Client: What chemical problem does this site pose for a binder?

Consultant: The target is a plastocyanin/azurin family copper-binding protein from Burkholderiaceae. The site is made of loops, where prolines, alanines and an isoleucine lie among polar and oppositely charged side chains. A binder has to cover the nonpolar surface without leaving polar groups stranded. All the structures and outcomes here come from computation, with no experimental measurement behind them.

Client: The target sequence is: MQGHMQTQTQSPNAAVIRNFMFMPMAMTVKAGSTVTWKNLDGEPHTVVNDAGMFRSAALDQNDTYQFRFDKPGIYKIFCGIHPNMKQTITVQ

The starting nanobody, our first baseline, is: QVQLQESGGGLVQPGGSLRLSCAASGTISSISLMGWYRQAPGKERELVASIYYDGFTYYAESVEGRFTISRDNVKNTLYLQMNSLKPEDTAMYYCRDYFYNSWGQGTQVTVSS

Modelled complex:
Amino acid sequence: MQGHMQTQTQSPNAAVIRNFMFMPMAMTVKAGSTVTWKNLDGEPHTVVNDAGMFRSAALDQNDTYQFRFDKPGIYKIFCGIHPNMKQTITVQ
Amino acid sequence: QVQLQESGGGLVQPGGSLRLSCAASGTISSISLMGWYRQAPGKERELVASIYYDGFTYYAESVEGRFTISRDNVKNTLYLQMNSLKPEDTAMYYCRDYFYNSWGQGTQVTVSS
């Protein structure tokens, strides 16, 4: 029997959007890392930094957005369509 | 629920201009992203431009500098000013409200070669 288990995203640099939530809601990455968000919801979402450093276009289902975090710090993320959806990314 | 109705499409010569309107009615969120999409024959629907309630905008590379998206939050109307039109802009144009994930019926834009 071959293995057929799909590998879940296990990279510390990967996030998903599902059930109107960023997952994980809190993550830590090294400076210079690129984070990838993938929208798994059927509804559209965006990835927006509250300090205005970046805003994605609308992500439909399975669309992705990437951003490289060069500067250490704490970055607050929200969905610009559904602002109660929040995430914190710590870069160190 | 929101209902969206596009208007302003038509036939235009290359280099011409059109202004599309999308009237929104029903339950309208005051904090909403809206956008224009287009679908040419045989192609998938693609984003043209989007705009947040606060006026922040995105444009597809193929239309940047030629198209301008805007919104009137008092009239609940979304606009697309299309300048320097090209035959490849020929498509059905759709308005979208992202909060309710609602689409209009579309308005045809045809740019004659």

I number each chain sequentially, without an antibody scheme, and all changes are in the nanobody. What happens with L33I and Y98W? L33 in CDR1 touches target I81, and Y98 in CDR3 lies against target P44, A58 and I81.

Consultant: The modelled interaction gets much weaker, and no reliable pose emerges. Shifting a branch point and enlarging a ring could each disturb the fit around target I81, but this mutant cannot separate them.

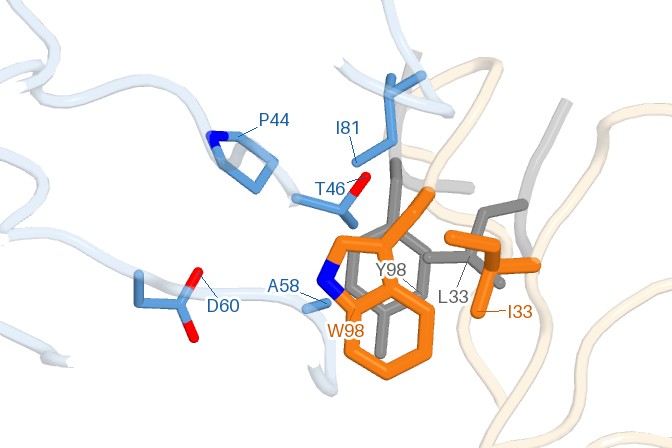
L33I and Y98W near target P44, A58 and I81, with old side chains in gray, new ones in orange and target residues in blue. The close-ups each come from a single predicted structure, whose polar contacts are dashed; the description keeps to bonds found in a majority of the models.

Client: What about Y98S with F99S? Beside Y98, F99 contacts target I81 and H82.

Consultant: The pair is predicted to be severely damaging, leaving the binding mode uncertain. Two serines probably offer too little surface to cover this nonpolar patch.

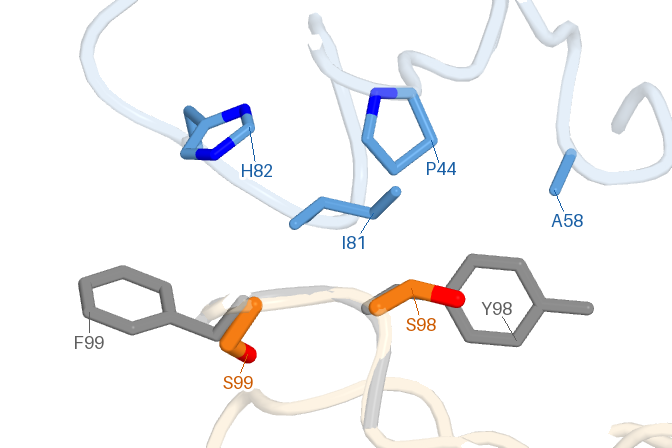
Y98S and F99S, overlaid on the baseline pose, with target P44, A58, I81 and H82.

Client: And Y98W alone, at the contact with target P44, A58 and I81?

Consultant: It greatly underperforms in silico, again without a dependable pose. Tryptophan's double ring may be too bulky here. Since this change suffices for a large loss, the effect of L33I remains unknown.

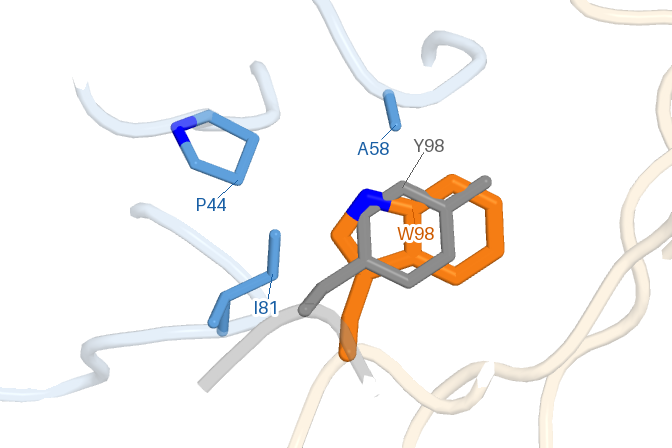
Y98W beside target P44, A58 and I81.

Client: In CDR2, Y58 rests on target R55, S56 and A57 and hydrogen-bonds to the backbone of the first two. What does Y58I do?

Consultant: The modelled interface improves, so Y58I enters the baseline. I58 keeps only the contact with target A57. A compact nonpolar side chain may suit that alanine's methyl group, though the contacts alone don't explain why giving up hydrogen bonds pays.

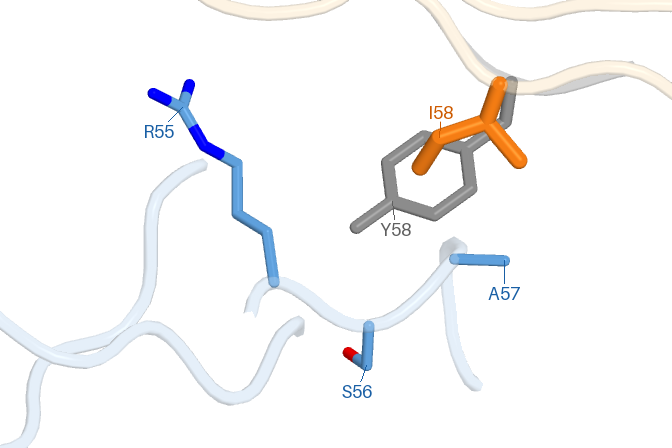
Y58I with target R55, S56 and A57.

Client: Nearby, F56 leans on target R55. How does F56Y compare?

Consultant: It is predicted to be tolerated, with about the same result, and the baseline keeps F56. Tyrosine meets the same arginine, and its hydroxyl appears to add little.

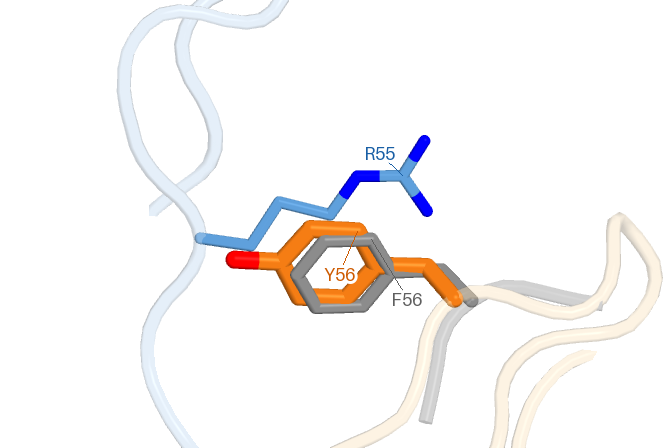
F56Y next to target R55.

Client: Suppose Y98R replaces the ring that touches target P44, A58 and I81.

Consultant: That is predicted to destabilize the complex badly, and the nanobody finds no convincing placement. A charged group is probably costly to bury among these nonpolar residues.

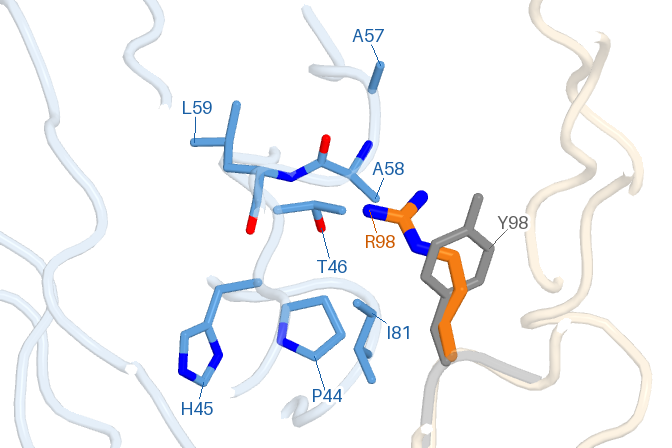
Y98R, overlaid on the baseline pose, near target P44, A58 and I81.

Client: How about S50N with Y98L? S50 in CDR2 has no lasting target contact, while Y98 covers that same patch.

Consultant: This mutant underperforms by a wide margin in silico. Leucine is chemically reasonable for the patch, but without a trustworthy pose I can't explain the loss or assign it to either change.

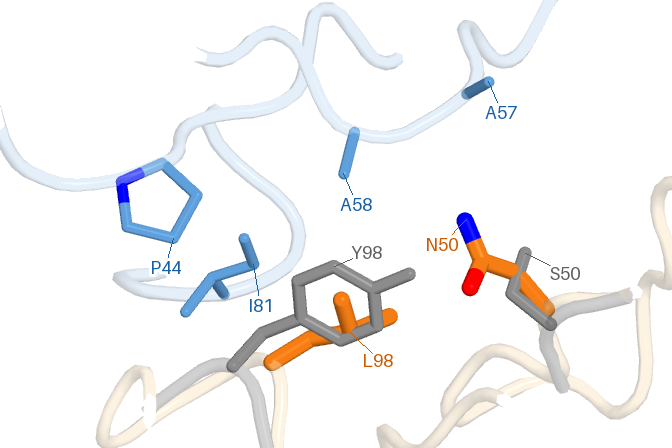
S50N and Y98L, overlaid on the baseline pose, with target P44, A57, A58 and I81.

Client: What of Y52H with Y98Q? Besides Y98's contacts, this involves Y52 in CDR2, which hydrogen-bonds to target T46 and touches R55 and G80.

Consultant: The modelled interface deteriorates sharply, with no clear pose. Histidine may fall short of target T46, and glutamine brings a polar amide to nonpolar surroundings. Either could be responsible.

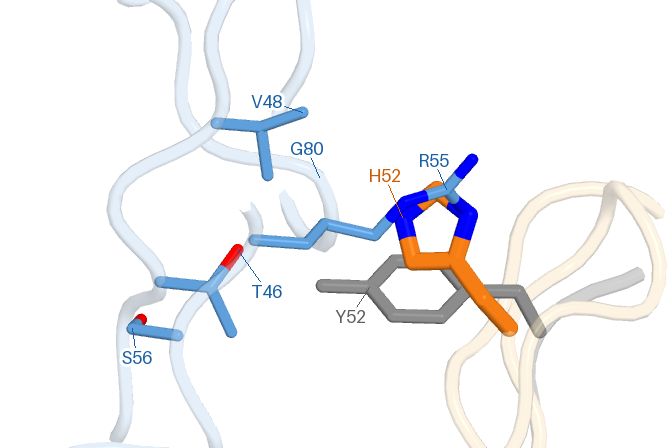
Y52H, overlaid on the baseline pose, with target T46, V48, R55, S56 and G80.

Client: And F56Q with Y98I, replacing the ring on target R55 and the one on P44, A58 and I81?

Consultant: Together they are predicted to be very damaging, and the placement is unresolved. Losing a flat face against the arginine might matter, as might isoleucine's branching close to the backbone.

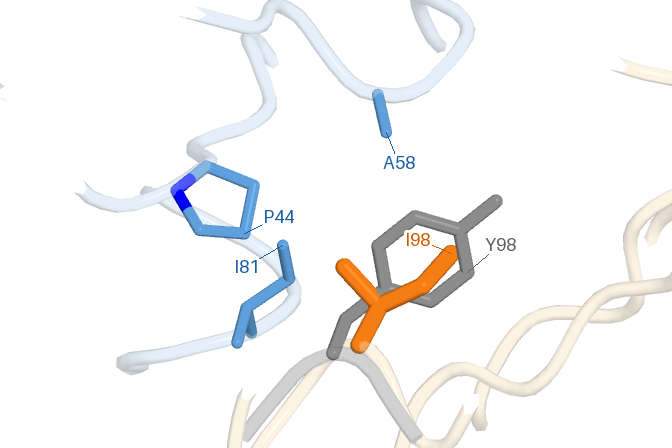
Y98I, overlaid on the baseline pose, beside target P44, A58 and I81.

Client: Neither I31 in CDR1 nor S50 touches the target consistently. What do I31Y and S50N do?

Consultant: The modelled interaction gets stronger, and both join the baseline. Y31 reaches target P83, while N50 meets target A57 and hydrogen-bonds to the backbone of A58. Aromatic rings sit well on proline and amides pair well with exposed backbone, so either may contribute. Elsewhere, I58 gains target S56, while Y52, F99 and N101 lose their contacts with target G80, H82 and P44, respectively.

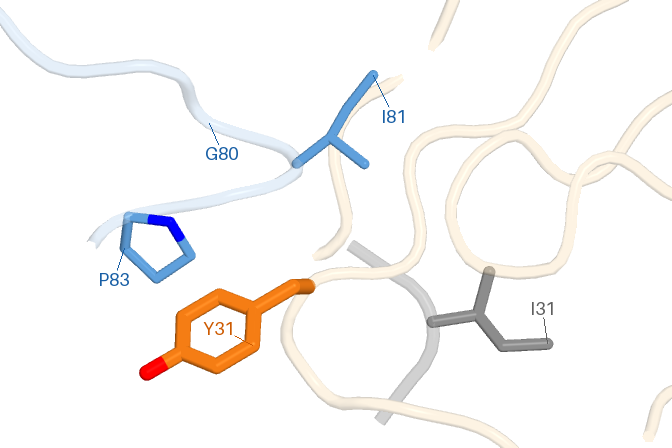
I31Y near target G80, I81 and P83, with the previous binder overlaid on the new pose.

Client: From there, what about Y31S with I58Y? Y31 is on target P83, and I58 is on target S56 and A57.

Consultant: The modelled interaction gets weaker. S31 still touches target P83, presumably over less area, and Y58 contacts only A57. That fits the earlier preference for isoleucine, though the two effects are entangled.

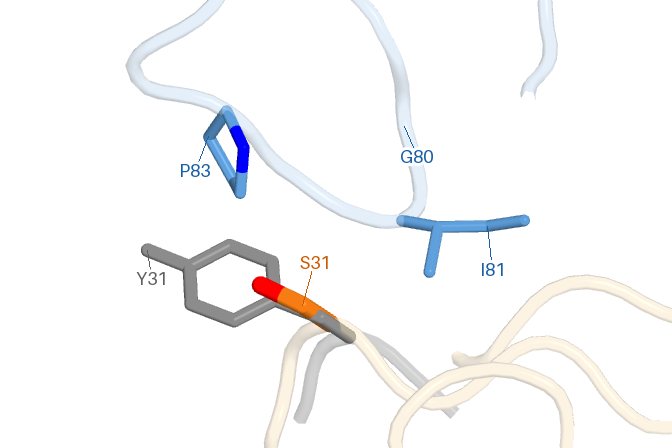
Y31S with target G80, I81 and P83.

Client: Consider Y31R with R96K. Y31 touches target P83, and R96 in CDR3 forms a salt bridge with target D60.

Consultant: These are predicted to destabilize the complex considerably. R31 has no persistent contact, K96 merely grazes target P44 with the salt bridge gone, and Y52 no longer packs against target T46. Losses at separate points plausibly add up.

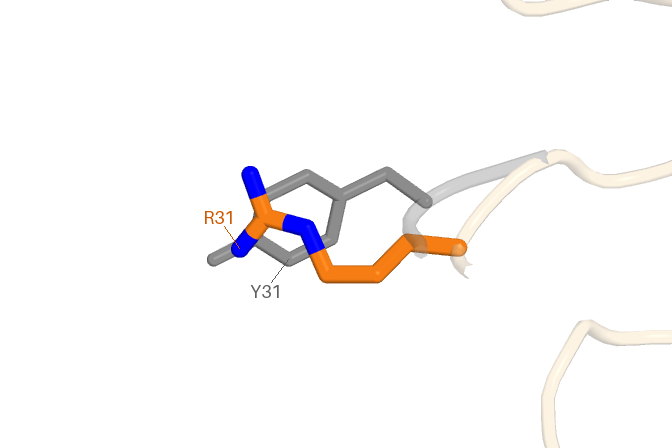
Y31R, with the previous binder overlaid on the new pose and no target residue near enough to show.

Client: What about Y52R with F56Y? Y52 now lies against target T46, V48 and R55, hydrogen-bonding to T46 and the S56 backbone. F56 still touches target R55.

Consultant: The mutant falls far behind, underperforming in silico with no credible pose. F56Y was neutral earlier, so I suspect Y52R, which would remove the hydroxyl and put a positive charge beside target R55.

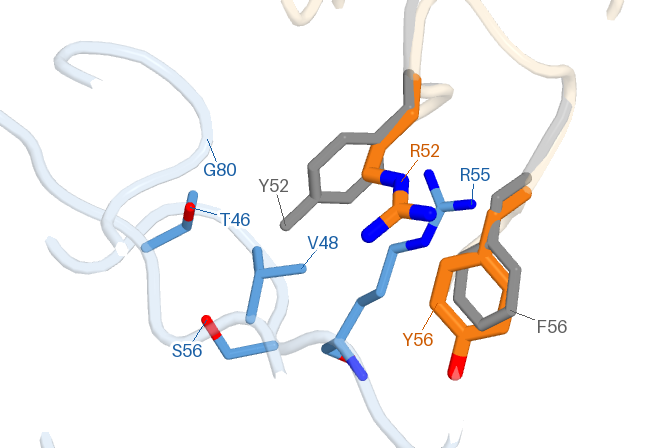
Y52R and F56Y, overlaid on the baseline pose, with target T46, V48, R55 and S56.

Client: And F56Y with Y98L, at the contacts with target R55 and with P44, A58 and I81?

Consultant: The pair is predicted to be advantageous and is carried into the baseline. Y56 and L98 keep those same partners, and N101 regains target P44. Leucine may cover the patch snugly without a hydroxyl to accommodate, although neither change is isolated on this baseline. Notice that N50 and L98 did very poorly together when I31 and F56 were present, so their value seems to depend on the surrounding residues.

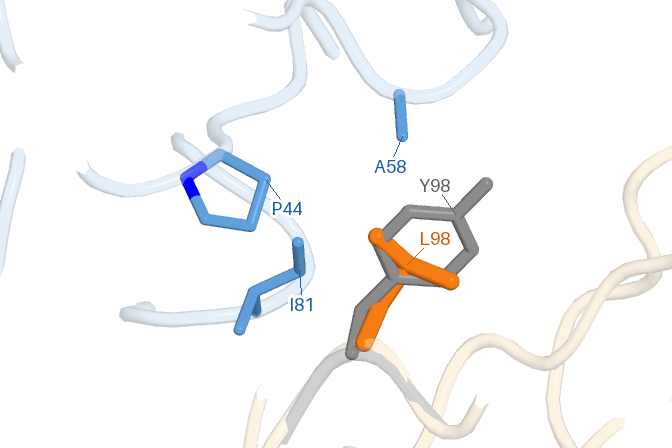
Y98L against target P44, A58 and I81.

Client: I58 contacts target S56 and A57. How does I58T fare?

Consultant: The modelled interface deteriorates. T58 keeps target A57 but loses S56, N50 adds packing on target A58, and N101 leaves target P44. Threonine is branched like isoleucine but smaller and more polar, so it probably supplies less useful nonpolar surface.

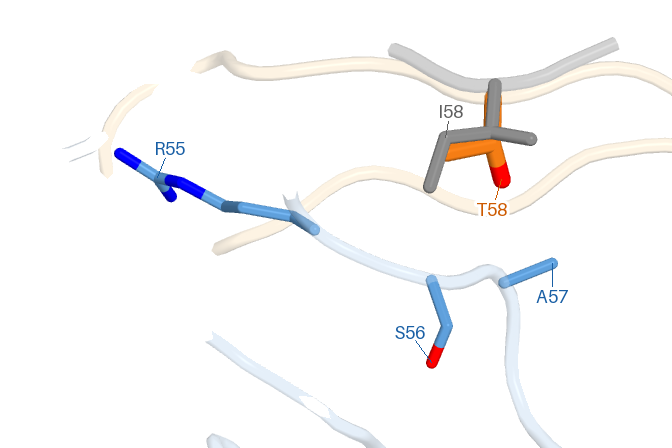
I58T with target R55, S56 and A57.

Client: What happens with Y56W and R96S, given that Y56 rests on target R55 and R96 pairs with target D60?

Consultant: They are predicted to be highly damaging, and no pose can be trusted. Serine cannot make the salt bridge, which is a likely cause, but crowding by tryptophan is also possible.

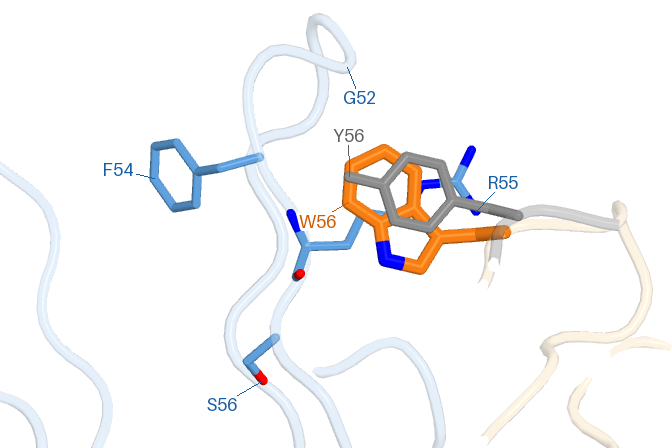
Y56W, overlaid on the baseline pose, near target F54, R55 and S56.

Client: D54 in CDR2 makes a salt bridge with target R55. What about D54Y?

Consultant: The modelled interaction gets far weaker. Y54 makes no stable contact with the target. A ring can lie against arginine, but here it apparently cannot replace the negative charge.

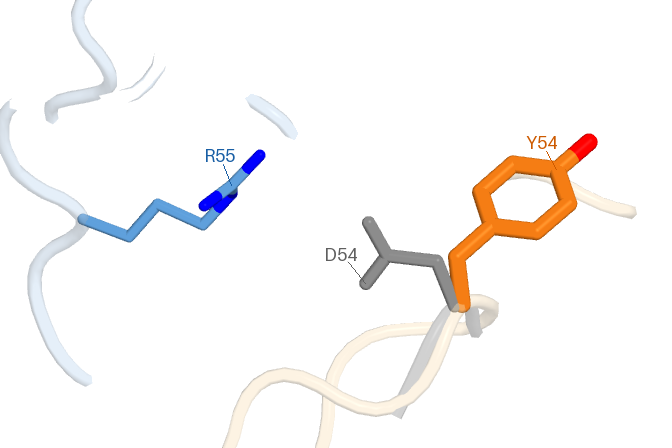
D54Y near target R55.

Client: And Y52W? The tyrosine contacts target T46, V48 and R55, with hydrogen bonds to T46 and the S56 backbone.

Consultant: It is predicted to destabilize the complex greatly. W52 retains the packing and adds target G80, but the hydrogen bonds disappear. Extra surface seems a poor substitute for a well-placed hydroxyl, which histidine and arginine also lack.

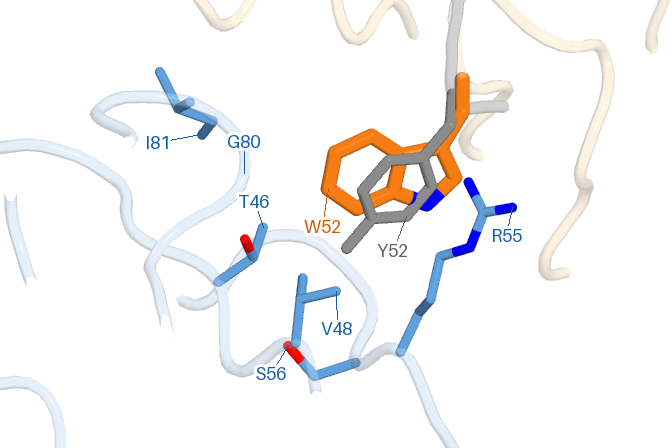
Y52W with target T46, V48, R55, S56 and G80.

Client: What does R96K do by itself to the pairing with target D60?

Consultant: The modelled interface deteriorates markedly, even though K96 still forms the salt bridge. The contacts don't account for that. Arginine's flat guanidinium group may offer reach and hydrogen-bond geometry that lysine cannot match.

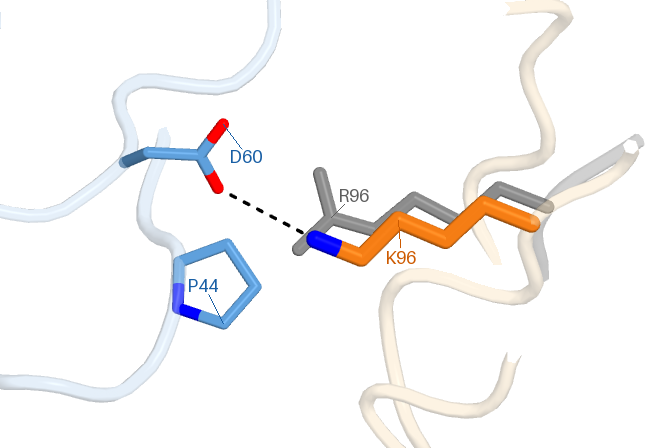
R96K with target P44 and D60.

Client: Which design comes out best overall?

Consultant: The baseline carrying I31Y, S50N, F56Y, Y58I and Y98L. It far outperforms the starting nanobody in silico and has a confidently predicted interface, though real binding is unknown.

Its sequence is: QVQLQESGGGLVQPGGSLRLSCAASGTISSYSLMGWYRQAPGKERELVANIYYDGYTIYAESVEGRFTISRDNVKNTLYLQMNSLKPEDTAMYYCRDLFYNSWGQGTQVTVSS

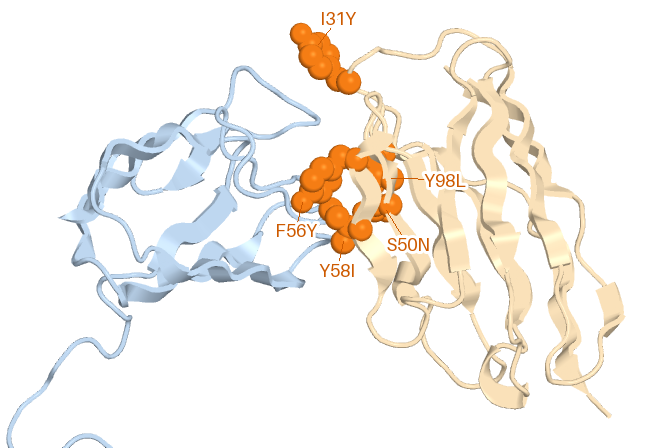
The final complex, with the target in pale blue, the nanobody in pale orange and the changed side chains as orange spheres.

Client: So what does this target want from a binder?

Consultant: The predictions favor precise polar partners alongside well-fitted nonpolar contacts. On the nanobody, keep D54 for target R55, arginine specifically at 96 for target D60, and Y52 for hydrogen bonds to target T46 and the S56 backbone. Position 56 accepts phenylalanine or tyrosine against target R55, and isoleucine does better than tyrosine or threonine at 58, beside target S56 and A57.

The nonpolar patch of target P44, A58 and I81 is covered by the nanobody's L33, L98, F99 and N101. Position 98 is sensitive, taking tyrosine or, with Y31, N50 and Y56 present, leucine. Y31 on target P83 and N50 at the target A58 backbone are favored as a pair.

The predictions argue against tryptophan at 52 or 98, arginine at 98, lysine at 96 and removing the charge at 54. They also warn against judging a side chain by contacts alone, since a mutant can keep its salt bridge or add packing and still do much worse.